# Building a Minibinder Around a Proline Loop on a Streptomyces TlpA-Family Disulfide Reductase

The most distinctive feature of this site is a proline in a target loop, followed directly by a glycine. Proline has no backbone N–H to offer, but it presents a compact, greasy ring, and in the starting model four binder side chains gather on it. The target is a TlpA-family protein disulfide reductase from Streptomyces, and the binder is a 64-residue minibinder.

Target sequence: MTDADGIVSVRKSDRTSAPELSGKDLRGSALDVRAAYRGKVVVVNFWGSWCPPCREEAKNLVRVSGQLAPRGVEFVGINTRDRPGPARAFEKDHGVPYRSLDDPTGKLLLRFPPGTLNPQTLPSTVVLDRNGKIAARRAGAISEAQLHKMIDPVIAEK

Starting design: SLGFKSKEAYREYLREDLKGAQKTYKEAKEEYAKGGMDEEDREFLKDFIEVQKKFIRRYKRALR

Predicted structure:
Amino acid sequence: MTDADGIVSVRKSDRTSAPELSGKDLRGSALDVRAAYRGKVVVVNFWGSWCPPCREEAKNLVRVSGQLAPRGVEFVGINTRDRPGPARAFEKDHGVPYRSLDDPTGKLLLRFPPGTLNPQTLPSTVVLDRNGKIAARRAGAISEAQLHKMIDPVIAEK
Amino acid sequence: SLGFKSKEAYREYLREDLKGAQKTYKEAKEEYAKGGMDEEDREFLKDFIEVQKKFIRRYKRALR
């Protein structure tokens, strides 16, 4: 359910599978999130380089991704409403260590059930559990504390 | 499930999403009609408009 920080958490028994998230990353290489990160908790971040709140949260995502990598957590971006050139520049400017899928028109966002994500509101963060099911989500720029609150319970699951 | 408190909370959320998609669609169509962009940007905007139409259709269907 939605908490005071705007985090929507879904009980494990009520979760649904994330849609297929695959295609080319920002450098043109193939990436299939399910295949690449099987068995991991996956944090999916929807962002655009033109998006001021995406800039605001970038440092938090970078820091937490580094902290949680040893705990079996992988971060992946979905770059949307954007172009690969500006997106790669954003990644360089903020030291983003994880890959992003290229989704310039929002075709990957379309695959999510209505109500999961608002394509008009970037950024958004979705946490997938180790079975690839949608465990939590939050719209808007996210802090380190909110990331941990959102992700740590999913890490603790078996 | 998506974690909404009620069916009406879900429907209200979708109505807001629909309004946003309709606004973006209208703005994108207006920008496309103005022109003044290179071919790559024109093709991007054309595809973007089609995706917005799909969002609108899906929201309307879900609200029926």

That proline is target Pro114. Binder Tyr10 and Leu14, on helix 1, and Arg58 and Tyr59, on helix 2, all touch it. Nearby, helix 2 lays Phe44, Phe48, Val51 and Phe55 along target residues from Arg81 to Pro119, while the binder's N-terminal loop reaches target Asp14, Gly115 and Arg137.

All structures here are models, and all binding outcomes are predictions computed from them; nothing is measured. Each variant is compared with the baseline, the best design so far. Try guessing each outcome from its heading.

## Phenylalanine 44 to leucine, with aspartate 47 to glycine

Both mutations sit on helix 2. Predicted affinity falls sharply, and the baseline stays. Phe44 packs on target Pro104 and Thr105; Leu44 keeps only a slight touch on Pro104. Residue 47 has little contact with Thr105 either way. The binder also shifts, losing Ser1's backbone pairing with target Asp14. Leucine's smaller, non-aromatic side chain probably fills this spot less well, though the pair is not separated here.

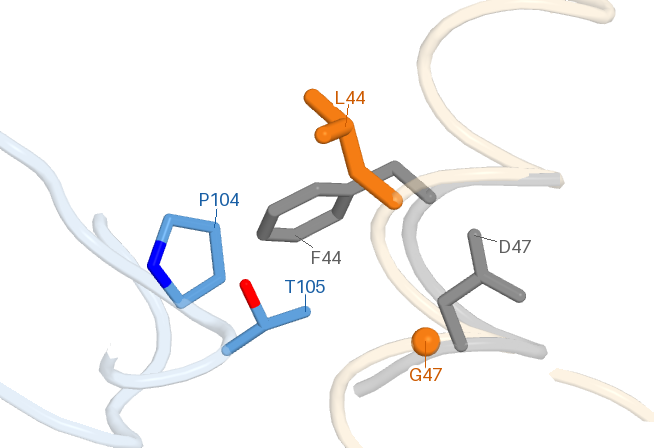
Phenylalanine 44 to leucine and aspartate 47 to glycine, with the old binder laid onto the new pose: old side chains gray, new ones orange, target Pro104 and Thr105 blue. These views use one predicted model apiece and draw its polar contacts as dashes; the text counts only contacts that most of the models share.

## Glutamate 40 to aspartate, with phenylalanine 48 to threonine

Both positions are on helix 2. Predicted binding is greatly reduced, so the baseline is kept. Phe48 packs on target Arg81 and Thr105, whereas Thr48 only grazes Thr105. Residue 40 stays at the edge of target Arg83 as either acid. Some contacts appear elsewhere, such as Phe4 on target Arg137, without rescuing the prediction. The likely cost is the lost bulk at 48, but the mutations come together.

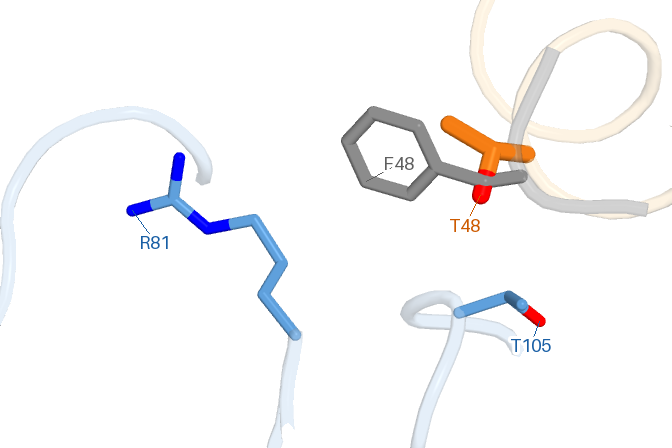
Phenylalanine 48 to threonine, with target Arg81 and Thr105.

## Aspartate 17 to isoleucine, with phenylalanine 55 to methionine

Position 17 is on helix 1 and position 55 on helix 2. Predicted affinity drops by a large margin; the baseline is unchanged. Asp17 hydrogen-bonds to target Asn118, and Phe55 packs on target Leu109, Leu110 and Pro119. The variant has no reliably modelled pose, so its new contacts cannot be read. Isoleucine cannot hydrogen-bond through its side chain, which plausibly hurts beside an asparagine, but the blame may be shared.

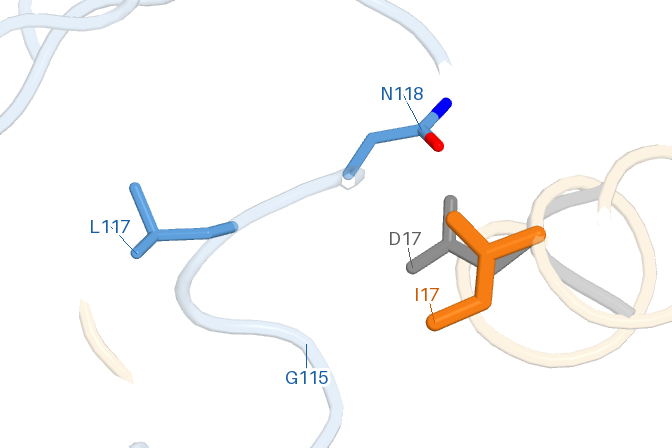
Aspartate 17 to isoleucine, laid onto the earlier design's pose, with target Gly115, Leu117 and Asn118.

## Lysine 5 to arginine

This mutation is in the N-terminal loop. Predicted binding is essentially unchanged, and the baseline carries on as it was. Lys5 makes only a faint contact with target Met1, and Arg5 makes no lasting one. Swapping one positive charge for another at a place with so little contact would be expected to matter little.

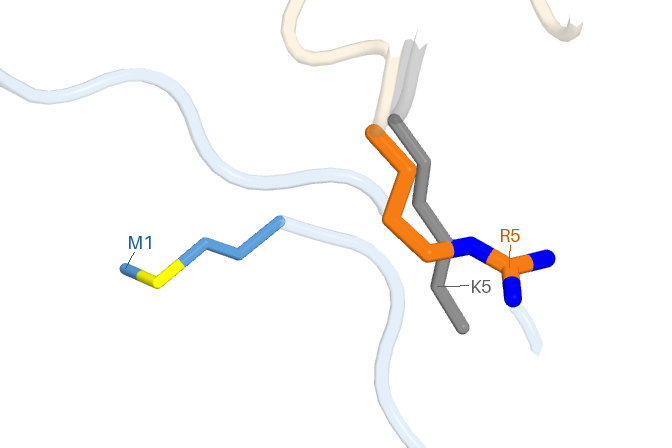
Lysine 5 to arginine, with target Met1.

## Tyrosine 59 to arginine

Residue 59 lies toward the end of helix 2. The prediction is much poorer binding, and the baseline holds. Tyr59 packs on target Pro114; with Arg59, the model settles on no dependable arrangement. An aromatic ring suits a proline surface, and arginine gives that up for a flexible, charged chain, which may explain the loss.

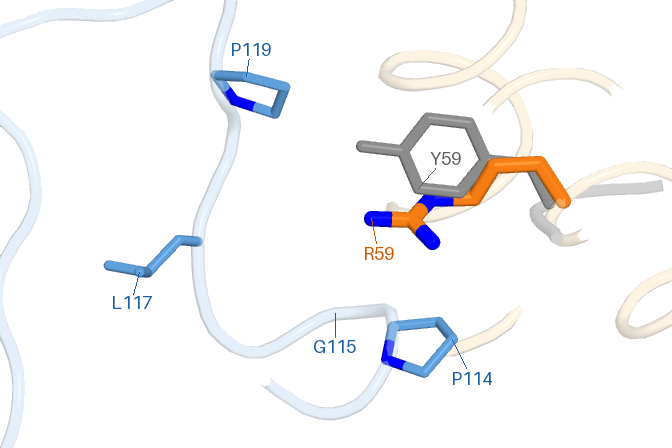
Tyrosine 59 to arginine, laid onto the earlier design's pose, with target Pro114, Gly115, Leu117 and Pro119.

## Glutamate 40 to glutamine, with valine 51 to isoleucine

Both residues are on helix 2. Predicted binding is reduced, though less drastically than in most variants so far, and the baseline remains. Val51 packs on target Thr105, Gly106, Lys107 and Leu110; Ile51 keeps only Thr105 and Lys107. Gln40 loses the marginal contact with target Arg83. Isoleucine's extra bulk may fit less neatly, and glutamine removes a negative charge near an arginine; the two effects cannot be told apart.

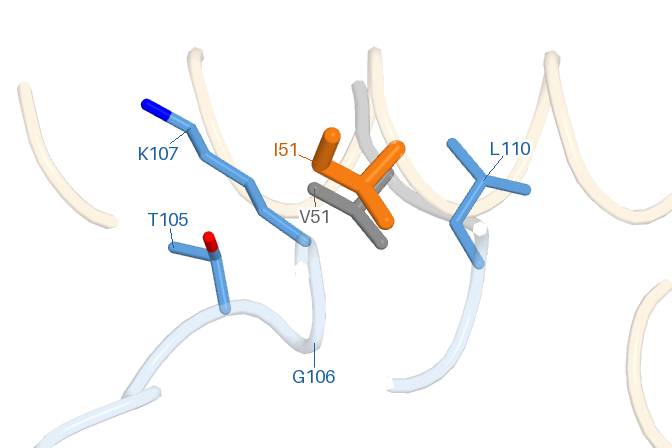
Valine 51 to isoleucine, with target Thr105, Gly106, Lys107 and Leu110.

## Leucine 14 to threonine

Leu14 is on helix 1, facing the proline loop. Predicted affinity falls steeply, leaving the baseline in place. Leu14 packs on target Pro114, but Thr14 finds no stable partner, and neighbouring Tyr10 loses its hydrogen bond to the Pro114 backbone. Threonine is smaller and more polar, so it probably covers the proline poorly.

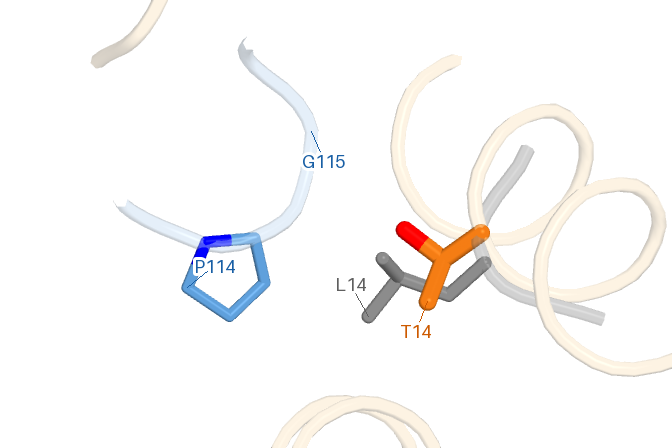
Leucine 14 to threonine, with target Pro114 and Gly115.

## Aspartate 17 to glutamine, with valine 51 to arginine

The first mutation is on helix 1, the second on helix 2. Predicted binding is far weaker, and the baseline survives. Asp17's hydrogen bond to target Asn118 and Val51's broad packing can no longer be traced, because the new pose is unreliable. Arginine brings length and positive charge to a spot near target Lys107, a plausible source of trouble, but glutamine's share is unknown.

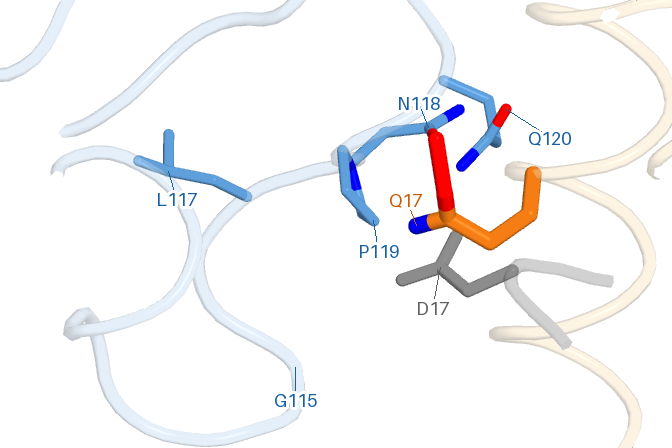
Aspartate 17 to glutamine, with target Gly115, Leu117, Asn118, Pro119 and Gln120.

## Phenylalanine 4 to methionine

Residue 4 is in the N-terminal loop. Predicted affinity declines heavily, and the baseline is retained. Phe4 packs on target Gly115, a residue with no side chain to get in the way. No trustworthy placement emerges for Met4. Methionine is hydrophobic too, so the missing ingredient may be the flat, rigid ring.

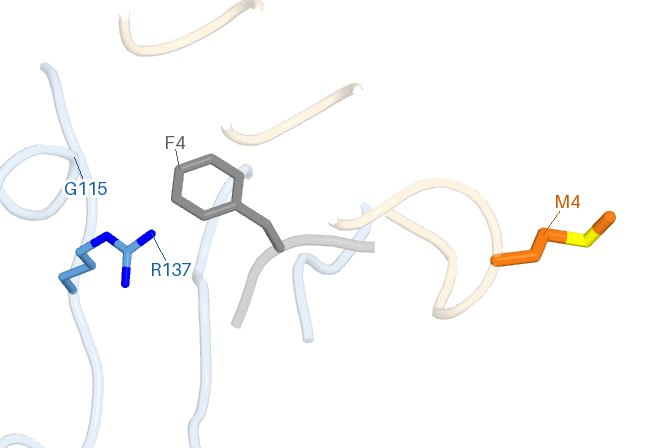
Phenylalanine 4 to methionine, laid onto the earlier design's pose, with target Gly115 and Arg137.

## Leucine 14 to tyrosine, with threonine 24 to isoleucine

Both mutations fall on helix 1. Predicted binding is again severely reduced, and the baseline does not move. Leu14 packs on target Pro114 and Thr24 hydrogen-bonds to target Gln120; neither replacement is modelled with confidence. Tyrosine may be too large for leucine's place, while isoleucine cannot make Thr24's side-chain hydrogen bond. The variant does not say which matters more.

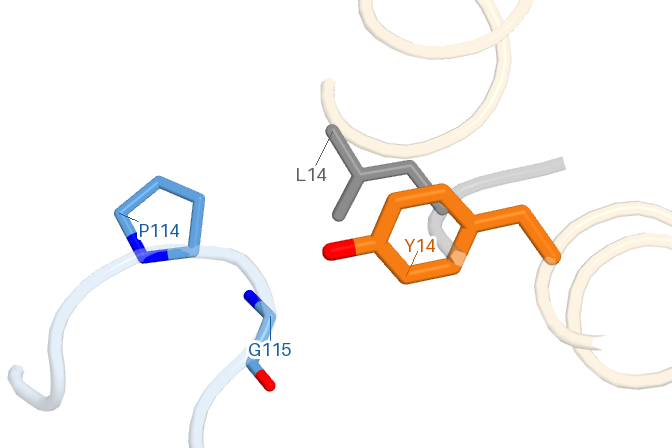
Leucine 14 to tyrosine, with target Pro114 and Gly115.

## Tyrosine 59 to tryptophan

This returns to the end of helix 2, now with another aromatic. Predicted affinity still falls a long way, and the baseline stands. Trp59 keeps the packing on target Pro114 and even adds Pro119, so the listed contacts do not explain the drop. Tryptophan's greater size may strain the fit; an aromatic ring alone seems not to be enough.

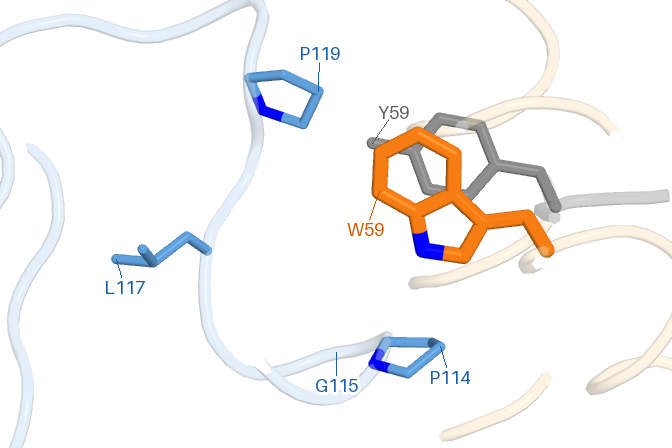
Tyrosine 59 to tryptophan, with target Pro114, Gly115, Leu117 and Pro119.

## Tyrosine 10 to arginine, with tyrosine 59 to glutamate

One mutation is on each helix, and both face target Pro114. The predicted loss is large, and the baseline persists. Tyr10 packs on Pro114 and hydrogen-bonds to its backbone, while Tyr59 packs on the same residue. The altered pair has no confidently modelled position. Replacing two aromatic rings with charged chains probably strips the proline of suitable cover, though neither change is tested alone here.

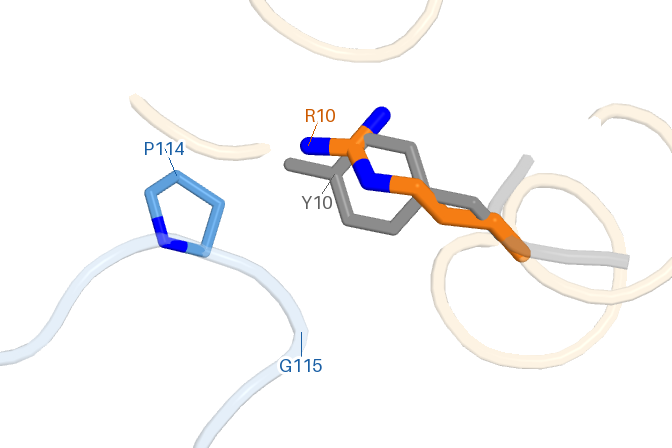
Tyrosine 10 to arginine, with target Pro114 and Gly115.

## Arginine 58 to glutamine

Residue 58 is on helix 2, just before Tyr59. Predicted binding is improved, and this variant becomes the new baseline. Arg58 hydrogen-bonds to the backbones of target Leu110 and Phe112 and packs on Leu110 and Pro114. Gln58 keeps the Leu110 bond and the Pro114 packing only. In the loop, Leu2 gains packing on target Pro113 and Gly3 pairs backbone to backbone with Met1, while Gln52 loses its bond to Gln120. One possible reason is that glutamine keeps the key polar contact without a charge to bury.

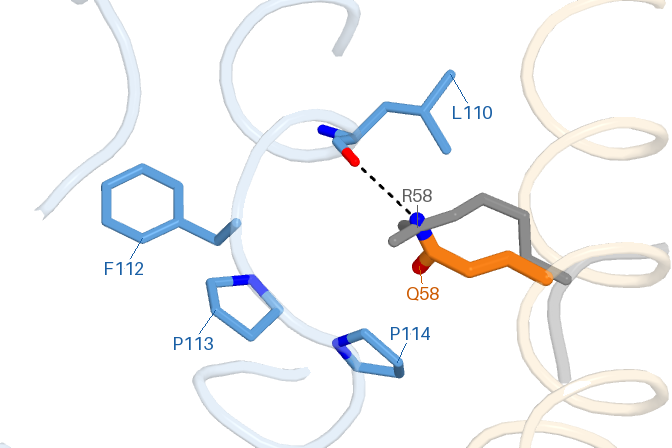
Arginine 58 to glutamine, with target Leu110, Phe112, Pro113 and Pro114.

## Aspartate 17 to asparagine, with lysine 54 to alanine

Position 17 is on helix 1, position 54 on helix 2. Predicted affinity rises, and the baseline now carries both mutations alongside Gln58. Asn17 still packs on target Asn118, but its hydrogen bond moves to the Leu117 backbone. Ala54 keeps the packing on target Leu110. Tyr13 gains packing on Leu117 and a hydrogen bond to the Asn118 backbone; Gly3's pairing with Met1 and Tyr10's packing on Pro114 disappear. Both mutations remove a charge, which may ease burial, but the gain cannot be assigned to either.

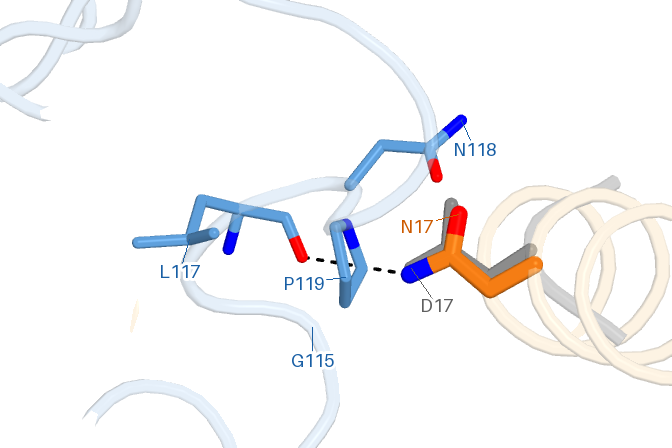
Aspartate 17 to asparagine, with target Gly115, Leu117, Asn118 and Pro119.

## Phenylalanine 55 to leucine

This single mutation is in the middle of the helix 2 contact surface. Predicted binding is greatly reduced, and the baseline is not replaced. Phe55 packs on target Leu109, Leu110 and Pro119; Leu55 loses Leu109. The N-terminal loop also loosens, with Phe4 coming off target Gly115. Leucine is greasy but smaller and lacks a ring, so it likely leaves this patch underfilled.

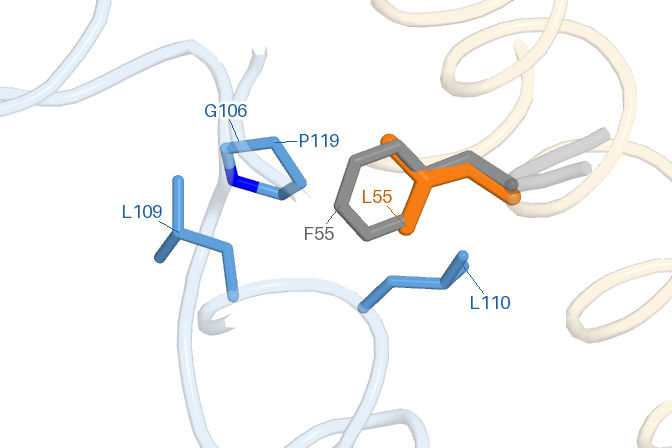
Phenylalanine 55 to leucine, with target Gly106, Leu109, Leu110 and Pro119.

## Glycine 20 to tyrosine, with phenylalanine 44 to tyrosine

Gly20 is on helix 1 and Phe44 on helix 2. Predicted affinity collapses, and the baseline is untouched. Gly20 lies at the margin of target Gln120, and Phe44 packs on target Pro104 and Thr105. The variant's pose is too uncertain to read. A bulky side chain replacing glycine could crowd the interface, and tyrosine adds a polar hydroxyl at 44; either might contribute.

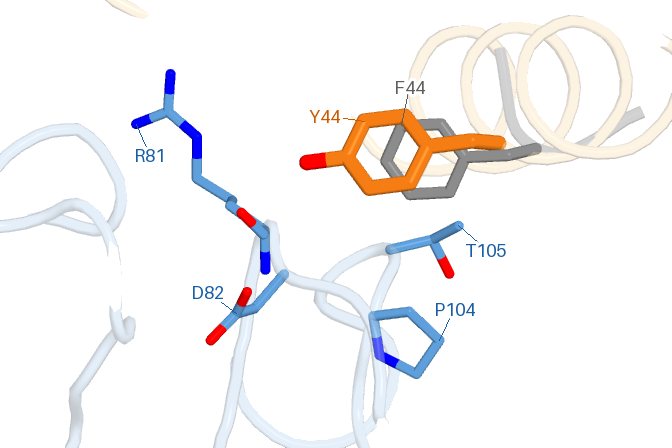
Phenylalanine 44 to tyrosine, laid onto the earlier design's pose, with target Arg81, Asp82, Pro104 and Thr105.

## Glycine 3 to methionine

Gly3 is in the N-terminal loop, close to target Met1, Val8 and Val10. Predicted binding becomes much worse, so the baseline remains. Met3 actually gains packing on target Val8, Val10 and Arg137. Meanwhile Ser1 loses its backbone pairing with target Asp14, and Leu2 moves off Pro113 onto Asp14. The added side chain probably displaces the loop, costing more than its own contacts return.

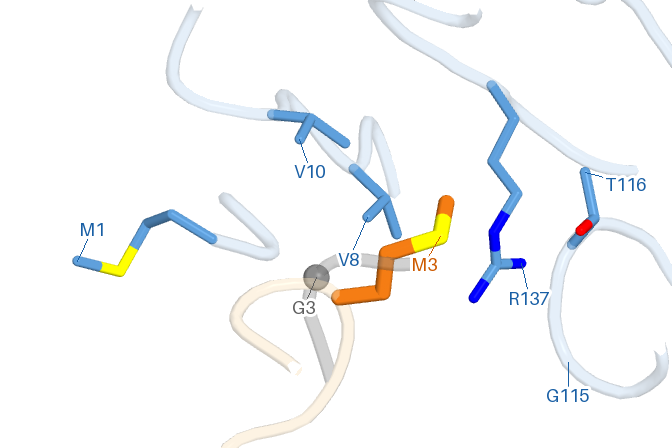
Glycine 3 to methionine, with target Met1, Val8, Val10, Gly115, Thr116 and Arg137.

## Phenylalanine 44 to valine

Here position 44 on helix 2 changes alone. Predicted affinity again falls sharply, and the baseline keeps its phenylalanine. Val44 still packs on target Pro104 but loses Thr105, and the whole binder adopts a different pose. Valine is much smaller than phenylalanine, so the simplest inference is that it cannot fill the same space.

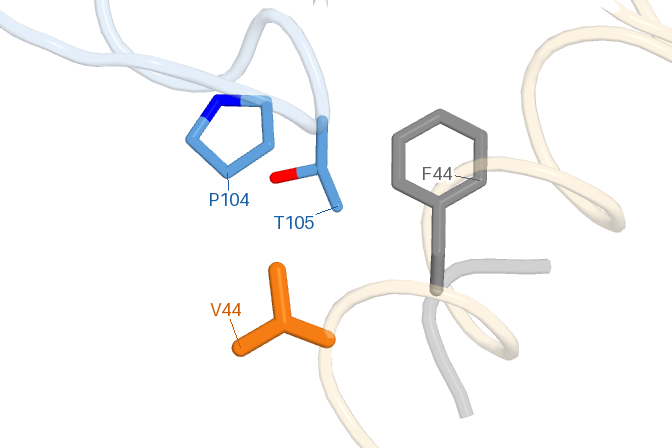
Phenylalanine 44 to valine, with target Pro104 and Thr105.

## Phenylalanine 4 to tyrosine, with glutamate 40 to arginine

The first mutation is in the N-terminal loop, the second on helix 2. Predicted binding is reduced, plainly but not drastically, and the baseline stays. Phe4 packs on target Gly115 and Arg137; Tyr4 instead hydrogen-bonds to the Gly115 backbone and to Arg137. Glu40 forms a salt bridge with target Arg83 in this baseline, whereas Arg40 places like charge nearby. That repulsion is a plausible cost, though Tyr4 may contribute too.

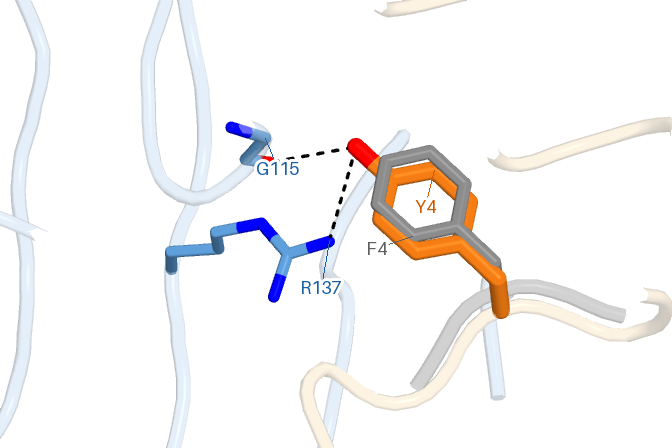
Phenylalanine 4 to tyrosine, with target Gly115 and Arg137.

## The best design

The overall best is the baseline carrying asparagine 17, alanine 54 and glutamine 58. Its predicted binding is far better than the starting design's, and its interface is modelled with confidence.

Best design: SLGFKSKEAYREYLRENLKGAQKTYKEAKEEYAKGGMDEEDREFLKDFIEVQKAFIRQYKRALR

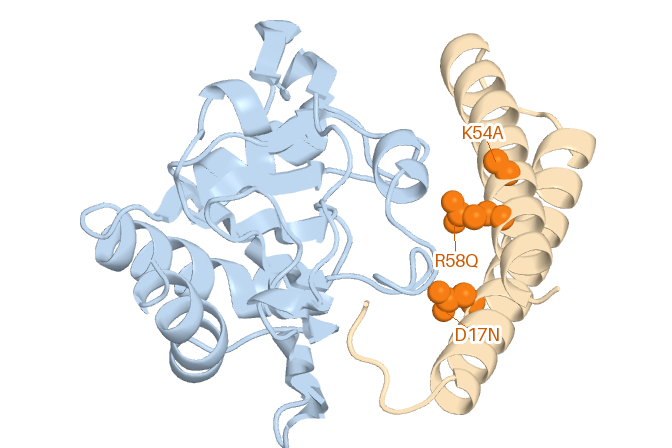
The whole final complex, target pale blue and binder pale orange, with the side chains that differ from the start as orange spheres.

## What this target wants from a binder

The predictions favor a greasy, closely fitted surface around target Pro114 and along the stretch from Pro104 to Leu110. On helix 2, phenylalanine is favored at 44 and 55: leucine or valine leaves too little bulk, and tyrosine at 44 also does badly, though alongside another mutation. Phe48 and Val51 look worth keeping, but their replacements are tested only in pairs. Tyrosine is favored at 59, where neither arginine nor the larger tryptophan serves.

On helix 1, position 14 wants leucine. Threonine alone fares badly, and tyrosine does so in a pair. Tyr10 probably belongs beside it. Position 17 suits a short polar side chain that can hydrogen-bond near Leu117 and Asn118. Asparagine appears in the best design, but its gain is shared with Ala54.

In the N-terminal loop, the predictions favor phenylalanine at 4 and glycine at 3, where a side chain appears to disturb the loop. Position 5 tolerates either lysine or arginine. A negative charge at 40 makes sense facing target Arg83, with the doubt that every change there comes with another.

What to avoid is bulk where the fit is already close, charge on the proline-facing surface, and trust in contact number alone: glutamine 58 improves the prediction with fewer contacts of its own, while tryptophan 59 and methionine 3 gain contacts and lose predicted affinity.